Substitutions in a minibinder designed against AP4A hydrolase

A loop tryptophan, next to a tyrosine, is the most distinctive residue of this site on AP4A hydrolase from Eubacteriales. All structures and effects on binding described here are computed with a model, and none is measured.

Target sequence: MKKVFSAGGVVFLKNSVLMLQKINGDWVLPKGKIEDHETSEDTAMREVREEAGIKTKIISPIGETSYKFKNYWSNNHVIEKNVVWYLMKALSSSPHPQREEGFIDSKFIHVNNVVQLAKYDDERDILMKALEIIQAIEGA

Starting 63-residue minibinder: QPPPPERWWQLVRAATGYETAKAMLDQLLALDPRSDDDPEIRAMMIYLYRALQRMKRERAAQQ

In silico complex, binder last:
Amino acid sequence: MKKVFSAGGVVFLKNSVLMLQKINGDWVLPKGKIEDHETSEDTAMREVREEAGIKTKIISPIGETSYKFKNYWSNNHVIEKNVVWYLMKALSSSPHPQREEGFIDSKFIHVNNVVQLAKYDDERDILMKALEIIQAIEGA
Amino acid sequence: QPPPPERWWQLVRAATGYETAKAMLDQLLALDPRSDDDPEIRAMMIYLYRALQRMKRERAAQQ
């Protein structure tokens, strides 16, 4: 079983979180493959910039998620993807979707709505952890 | 099991009508929910999506 390592982010602008919409209509967090000579932090910032056009800075790590998918053309090998997630602050506010990567929309979604909007259970867990971290920072 | 990528691309490029292109995209979307992490599947989805959007624009412009 082959493993792929990726990084992504929960990107805050005020009380909203950056989400991307895929061609199938599903809303997901920005993430991508860690390239040679990158740290996972560099990857997270790069992928948000590439996928949504938003500049960011890292606040803290959130956690990791893992899932499996089939590579249908490499002898149907199952691939395990591990994603390291970072809490990030948006440094720009006008997202635009990277259509060449299969995203049809990008928006900052209010924290009250974002968890139920997210398609995948693992990303919903990451969103909930990010909200706890932000509340702890603001309450301190 | 999906057919090999070369056969898929032959079908995708042959899907020159709206209904055929839509059917191909629906087949790709019905694969494993995260199958679009595969770059080749993603490329086919993007190709078909753009073709469908173009056909919608062309029909609207004729009205």

Initially, binder residues P3, P5, W8, D38, E40, I41 and M44 gather around that tryptophan, target W73. Each step makes substitutions in the incumbent, the best binder design so far, and is compared with it.

Step 1 combines R34M and M45W, and predicted affinity decreases sharply. In the binder loop between helices 2 and 3, R34 lies against target Y67 and Y120 and forms salt bridges with D122 and E123; M45, in helix 3, only grazes target I23. The variant has no reliable pose. Losing the positive charge is a plausible cause, though the bulky tryptophan may contribute.

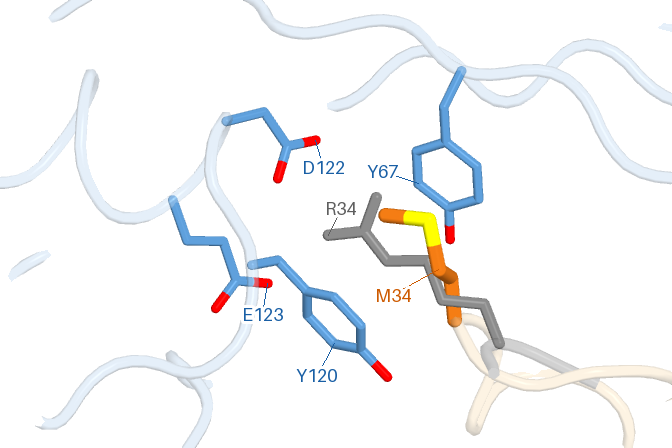
R34M, with the old side chain gray, the new one orange, and target Y67, Y120, D122 and E123 blue. Only one of the repeated predictions is pictured each time, with dashes for its possible hydrogen bonds; the text follows the consensus of the predictions, so the two can differ.

In step 2, W8I, R34Y and D36Y are disfavored by the calculation. W8 in helix 1 rests on target W73, and loop residue D36 pairs with target K22. The variant cannot be placed confidently, perhaps because neutral tyrosines cannot reproduce the salt bridges of R34 and D36.

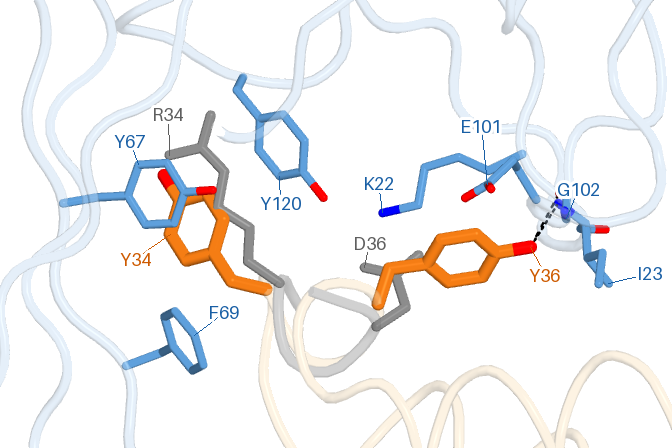
R34Y and D36Y with target K22, Y67, F69 and Y120.

Step 3 introduces P5R, L29I and D32P, and predicted affinity increases greatly. Position 5 in helix 1 still contacts target W73, and position 29 in helix 2 still contacts target N24. Loop position 32 gives up a marginal contact with target F69 and Y72. Elsewhere, binder M45 settles against target I23, and binder D38 leaves target W73. Proline may stiffen the loop, but the contacts do not explain so large a gain. All three substitutions are carried forward.

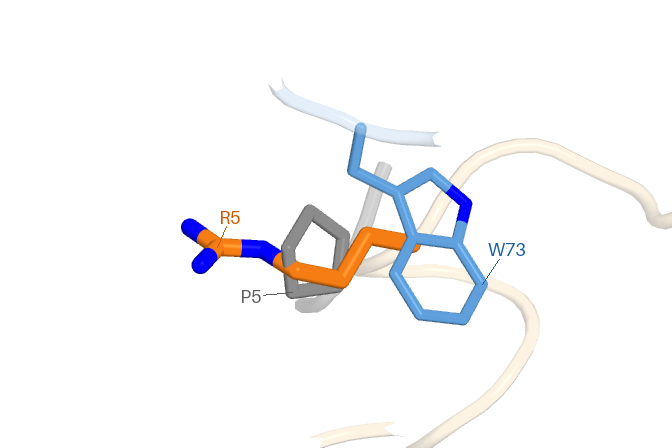
P5R beside target W73.

With L25G, D37L and R50E, the step 4 variant is predicted to bind far more weakly. Loop residue D37 hydrogen-bonds to target Y67, lies against Y67 and F69, and forms a salt bridge with K81. L25 in helix 2 covers target I23, while R50 in helix 3 skims target R99 and E100. No dependable pose emerges. Leucine cannot make the polar bonds of aspartate, and glycine may loosen the helix.

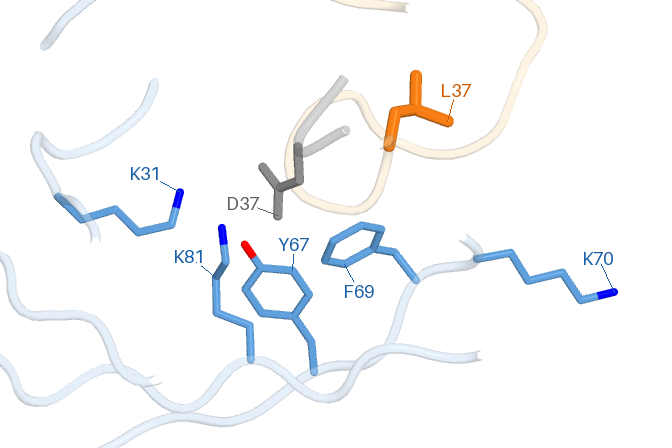
D37L, laid onto the incumbent's pose, with target Y67, F69 and K81.

Step 5 pairs D38L with I46V and is favored by the calculation. In the loop, D38 contacts only target N71, whereas leucine also reaches F69 and Y72, whose rings suit a nonpolar neighbor. In helix 3, the smaller V46 loosens the packing that I46 has with target I23, E101 and G102, and binder R42 gains a salt bridge to target E101. Either substitution could be responsible, and both enter the incumbent.

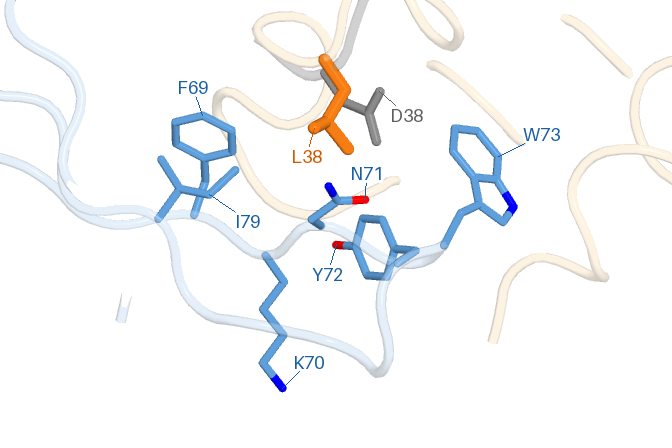
D38L with target F69, N71, Y72 and W73.

R5K, L25D and E40Q, in step 6, greatly decrease predicted affinity. R5 and the helix 3 residue E40 both lie against target W73, and L25 against target I23. The variant's placement is uncertain. Putting a carboxylate beside nonpolar I23 seems the likeliest cost, since the other changes are milder.

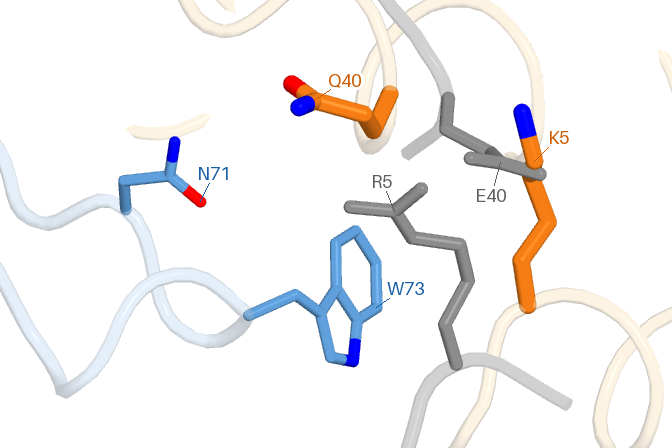
R5K and E40Q, laid onto the incumbent's pose, with target N71 and W73.

Step 7 tests P2L and K22R, leaving predicted affinity essentially unchanged. Near the binder's N terminus, position 2 trades contact with target Y72 for W73, apparently an even exchange. Binder position 22, in helix 2, has no persistent target contact as lysine or arginine. The incumbent stays.

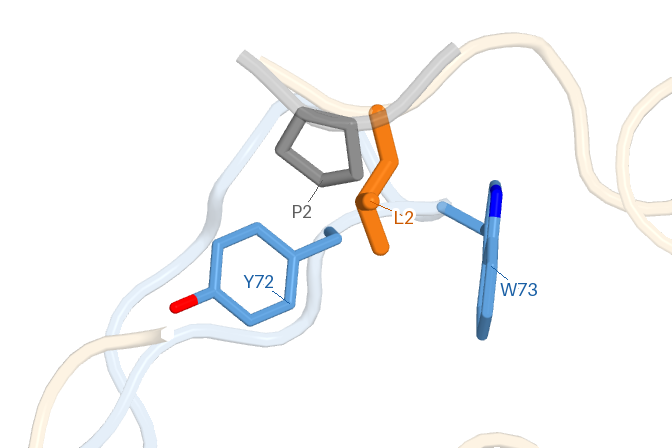
P2L with target Y72 and W73.

In step 8, R5L and L38D are neither favored nor disfavored, and are not kept. Leucine at position 5 meets target W73 as arginine does. The restored D38 hydrogen-bonds to the backbone of target Y72 and touches W73, which may offset the lost leucine packing.

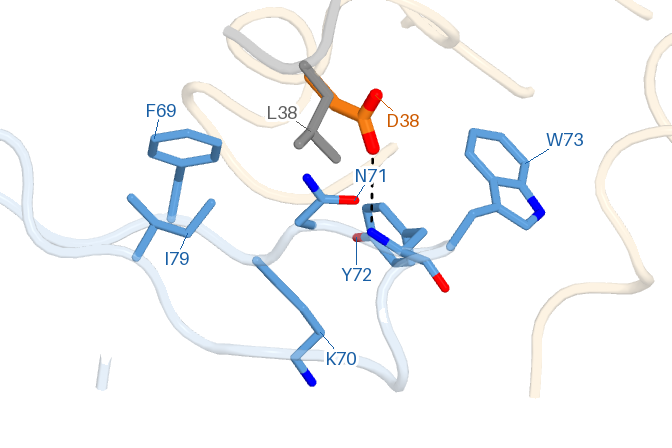
L38D with target F69, N71, Y72 and W73.

The step 9 variant, carrying P2L, G17T and L38D, is predicted to bind about as tightly as the incumbent, which remains in place. L2 reaches target Y72 and W73, and loop position 17 makes no lasting contact before or after. D38 touches target N71 and again bonds to the Y72 backbone. Aspartate thus seems a workable alternative here, which cautions against crediting step 5 to leucine alone.

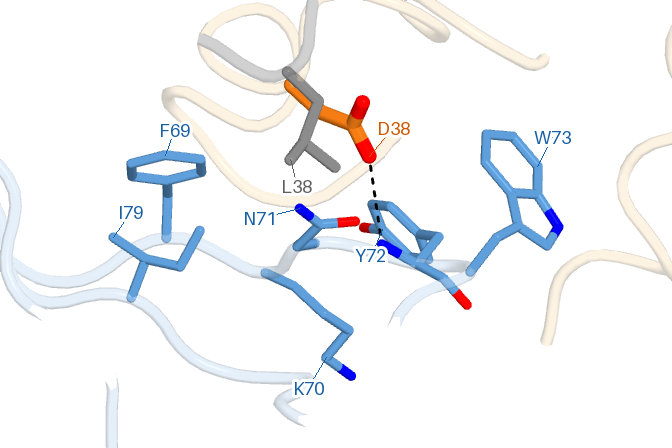
L38D among target F69, K70, N71, Y72 and W73.

Step 10 makes P3I, D37Y and I41L, which the calculation strongly disfavors. In the incumbent, the backbone of P3, in the N-terminal loop, hydrogen-bonds to target W73, and I41 in helix 3 fits against target Y72 and W73. The variant lacks a trustworthy pose. Tyrosine cannot supply D37's salt bridge to target K81, although altered shape at the other positions could also matter.

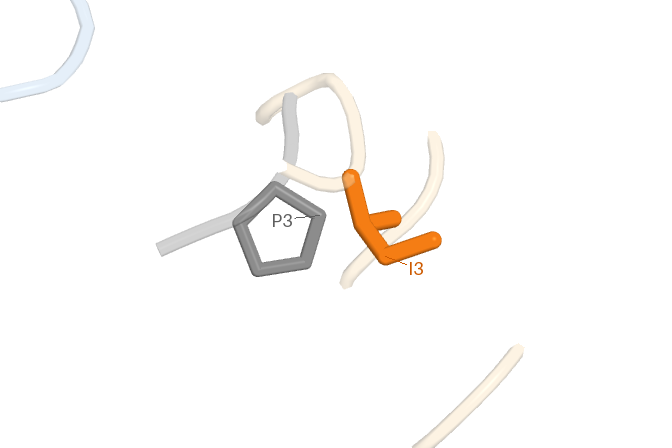
P3I, laid onto the incumbent's pose, with no target residue near enough to draw.

With I29R, R42N and M44Y in step 11, predicted affinity decreases. R29 keeps the contact with target N24 and adds a hydrogen bond to the I23 backbone. In helix 3, Y44 meets target W73 as methionine does, and V46 gains contact with target I23. N42, however, replaces the packing and salt bridge at target E101 with a hydrogen bond to its backbone, a loss that may outweigh the additions.

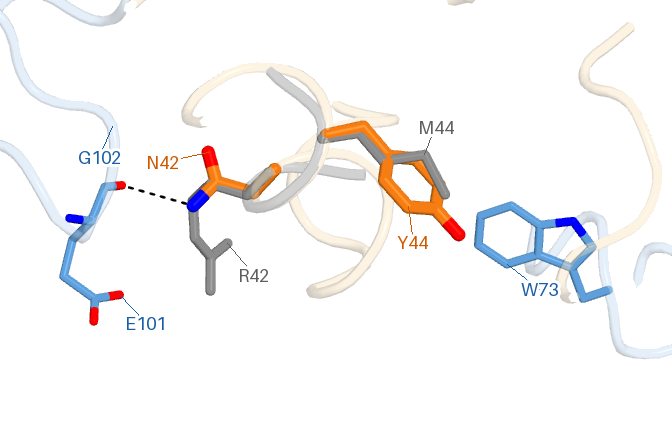
R42N and M44Y with target W73, E101 and G102.

Step 12 brings L25K, E40N and R42P, and the variant is predicted to bind much more weakly. The original residues contact target I23, W73 and E101, respectively; the new contacts cannot be assigned with confidence. Charge again replaces a nonpolar side chain at position 25, while proline removes the partner of target E101 and may distort helix 3.

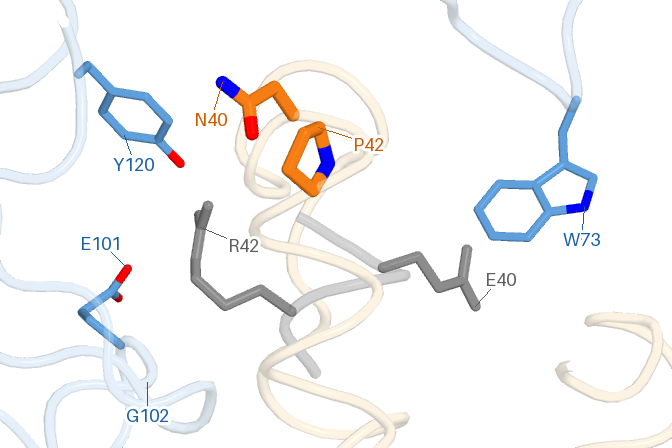
R42P and E40N, laid onto the incumbent's pose, with target W73, E101 and G102.

I29N and L38Y, in step 13, are disfavored by the calculation. N29 still touches target N24, but Y38 retains only target N71, losing F69 and Y72. Tyrosine may fit poorly, and it lacks the backbone hydrogen bond that aspartate makes in steps 8 and 9. A cost from N29 is also possible.

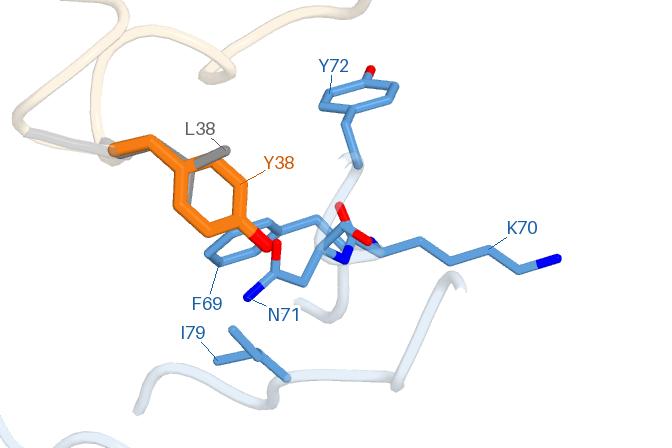
L38Y with target F69, N71 and Y72.

In step 14, P4V and I41W decrease predicted affinity steeply. P4, just before helix 1, only brushes target W73, whereas I41 sits against both Y72 and W73. No pose is well defined. Tryptophan may be too large at position 41, and removing proline may make the N terminus more flexible.

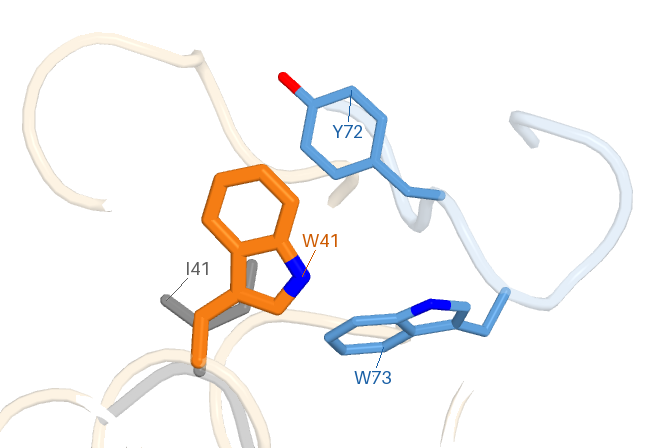
I41W, laid onto the incumbent's pose, with target Y72 and W73.

Step 15 places V46H and R50D in helix 3 and is heavily disfavored by the calculation. Where valine makes only glancing contact, histidine packs against target R99 and E100 and hydrogen-bonds to the R99 backbone. D50, however, loses the salt bridge that R50 now makes with target E100, and may be repelled. Binder S35 and I41 also lose contacts with target Y72, and binder R42 its salt bridge to target E101, suggesting a wider disturbance.

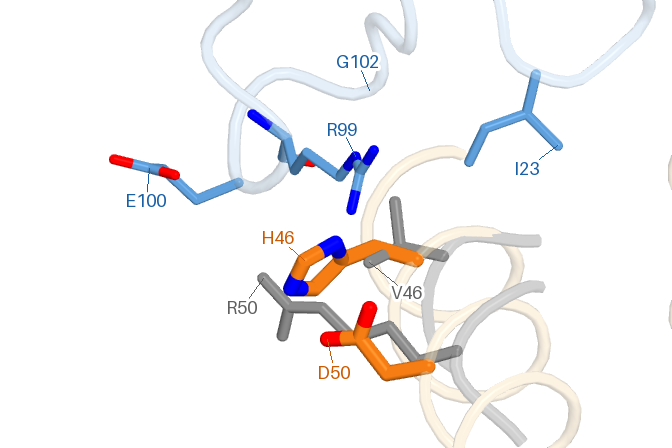
V46H and R50D with target I23, R99, E100 and G102.

With R5M, W8K and R34A, the step 16 variant is predicted to bind far more weakly. Positions 5 and 8 remain against target W73. A34 touches target Y67 and F69, but loses Y120 and the salt bridges to D122 and E123. Binder D37 shifts its packing from target Y67 to K81, and binder L28 reaches target W73, while binder S35 and I41 lose contacts with target Y72. As in steps 1 and 2, the missing arginine is a likely cause, though it is never tested alone.

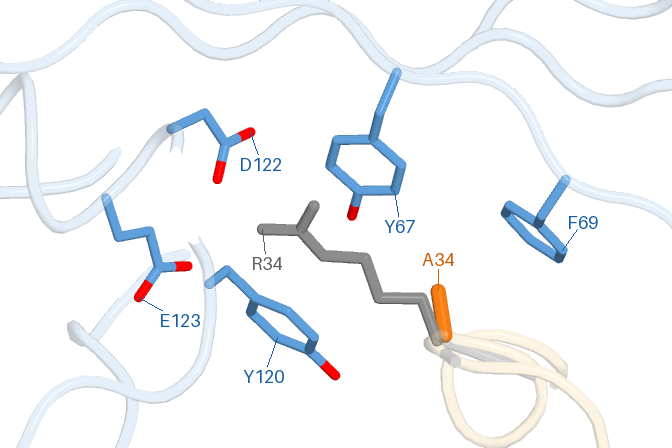
R34A with target Y67, F69, Y120, D122 and E123.

Step 17 combines D37I and E40S, and predicted affinity decreases greatly. No reliable pose is found. Isoleucine cannot make D37's polar bonds to target Y67 and K81, and serine offers target W73 less surface than glutamate; either loss could contribute.

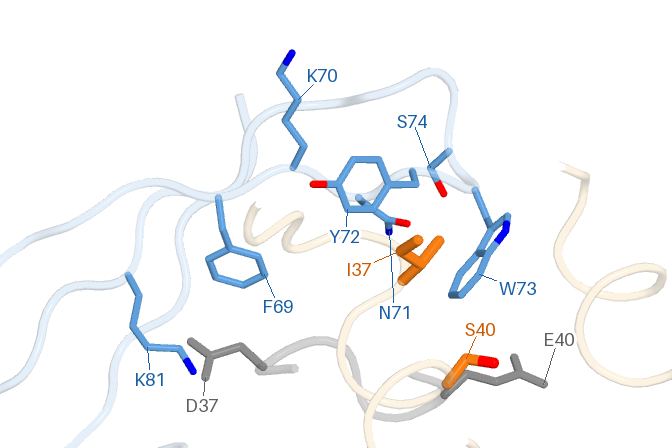
D37I and E40S, laid onto the incumbent's pose, with target F69, Y72, W73 and K81.

The best design overall is the incumbent from step 5. It carries P5R, L29I, D32P, D38L and I46V, and is predicted to bind far more tightly than the starting design.

Final sequence: QPPPRERWWQLVRAATGYETAKAMLDQLIALPPRSDDLPEIRAMMVYLYRALQRMKRERAAQQ

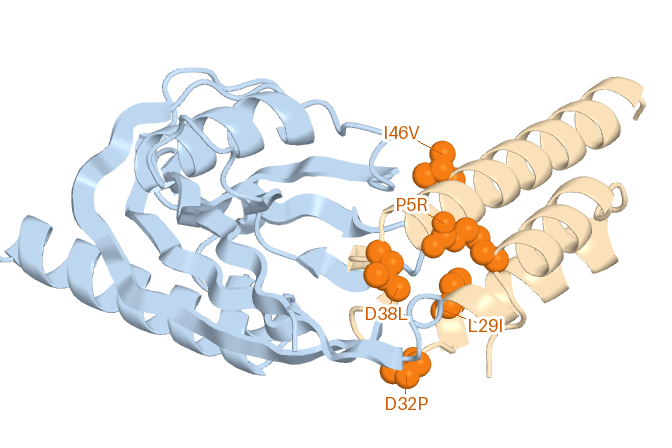
The final complex, with the target pale blue, the binder pale orange, and side chains that differ from the start as orange spheres.

The predictions favor a binder that matches this target's charges while packing around its aromatic loop, although each position's role is inferred from combined substitutions. The most consistent preferences are arginine at 34, facing target D122 and E123, and aspartate at 37, facing target Y67 and K81. Binder D36, R42 and R50 extend the charge pairing to target K22, E101 and E100, respectively. Medium-sized nonpolar side chains appear to suit position 25, against target I23, and position 41, against target Y72 and W73, with binder W8, E40 and M44 also lining W73.

Positions 2 and 5 tolerate some variation, and position 38 accepts leucine or aspartate. The calculation disfavors designs that neutralize or reverse the paired charges, put charge or glycine at 25, place large aromatic residues at 38 or 41, or introduce proline at 42 in helix 3.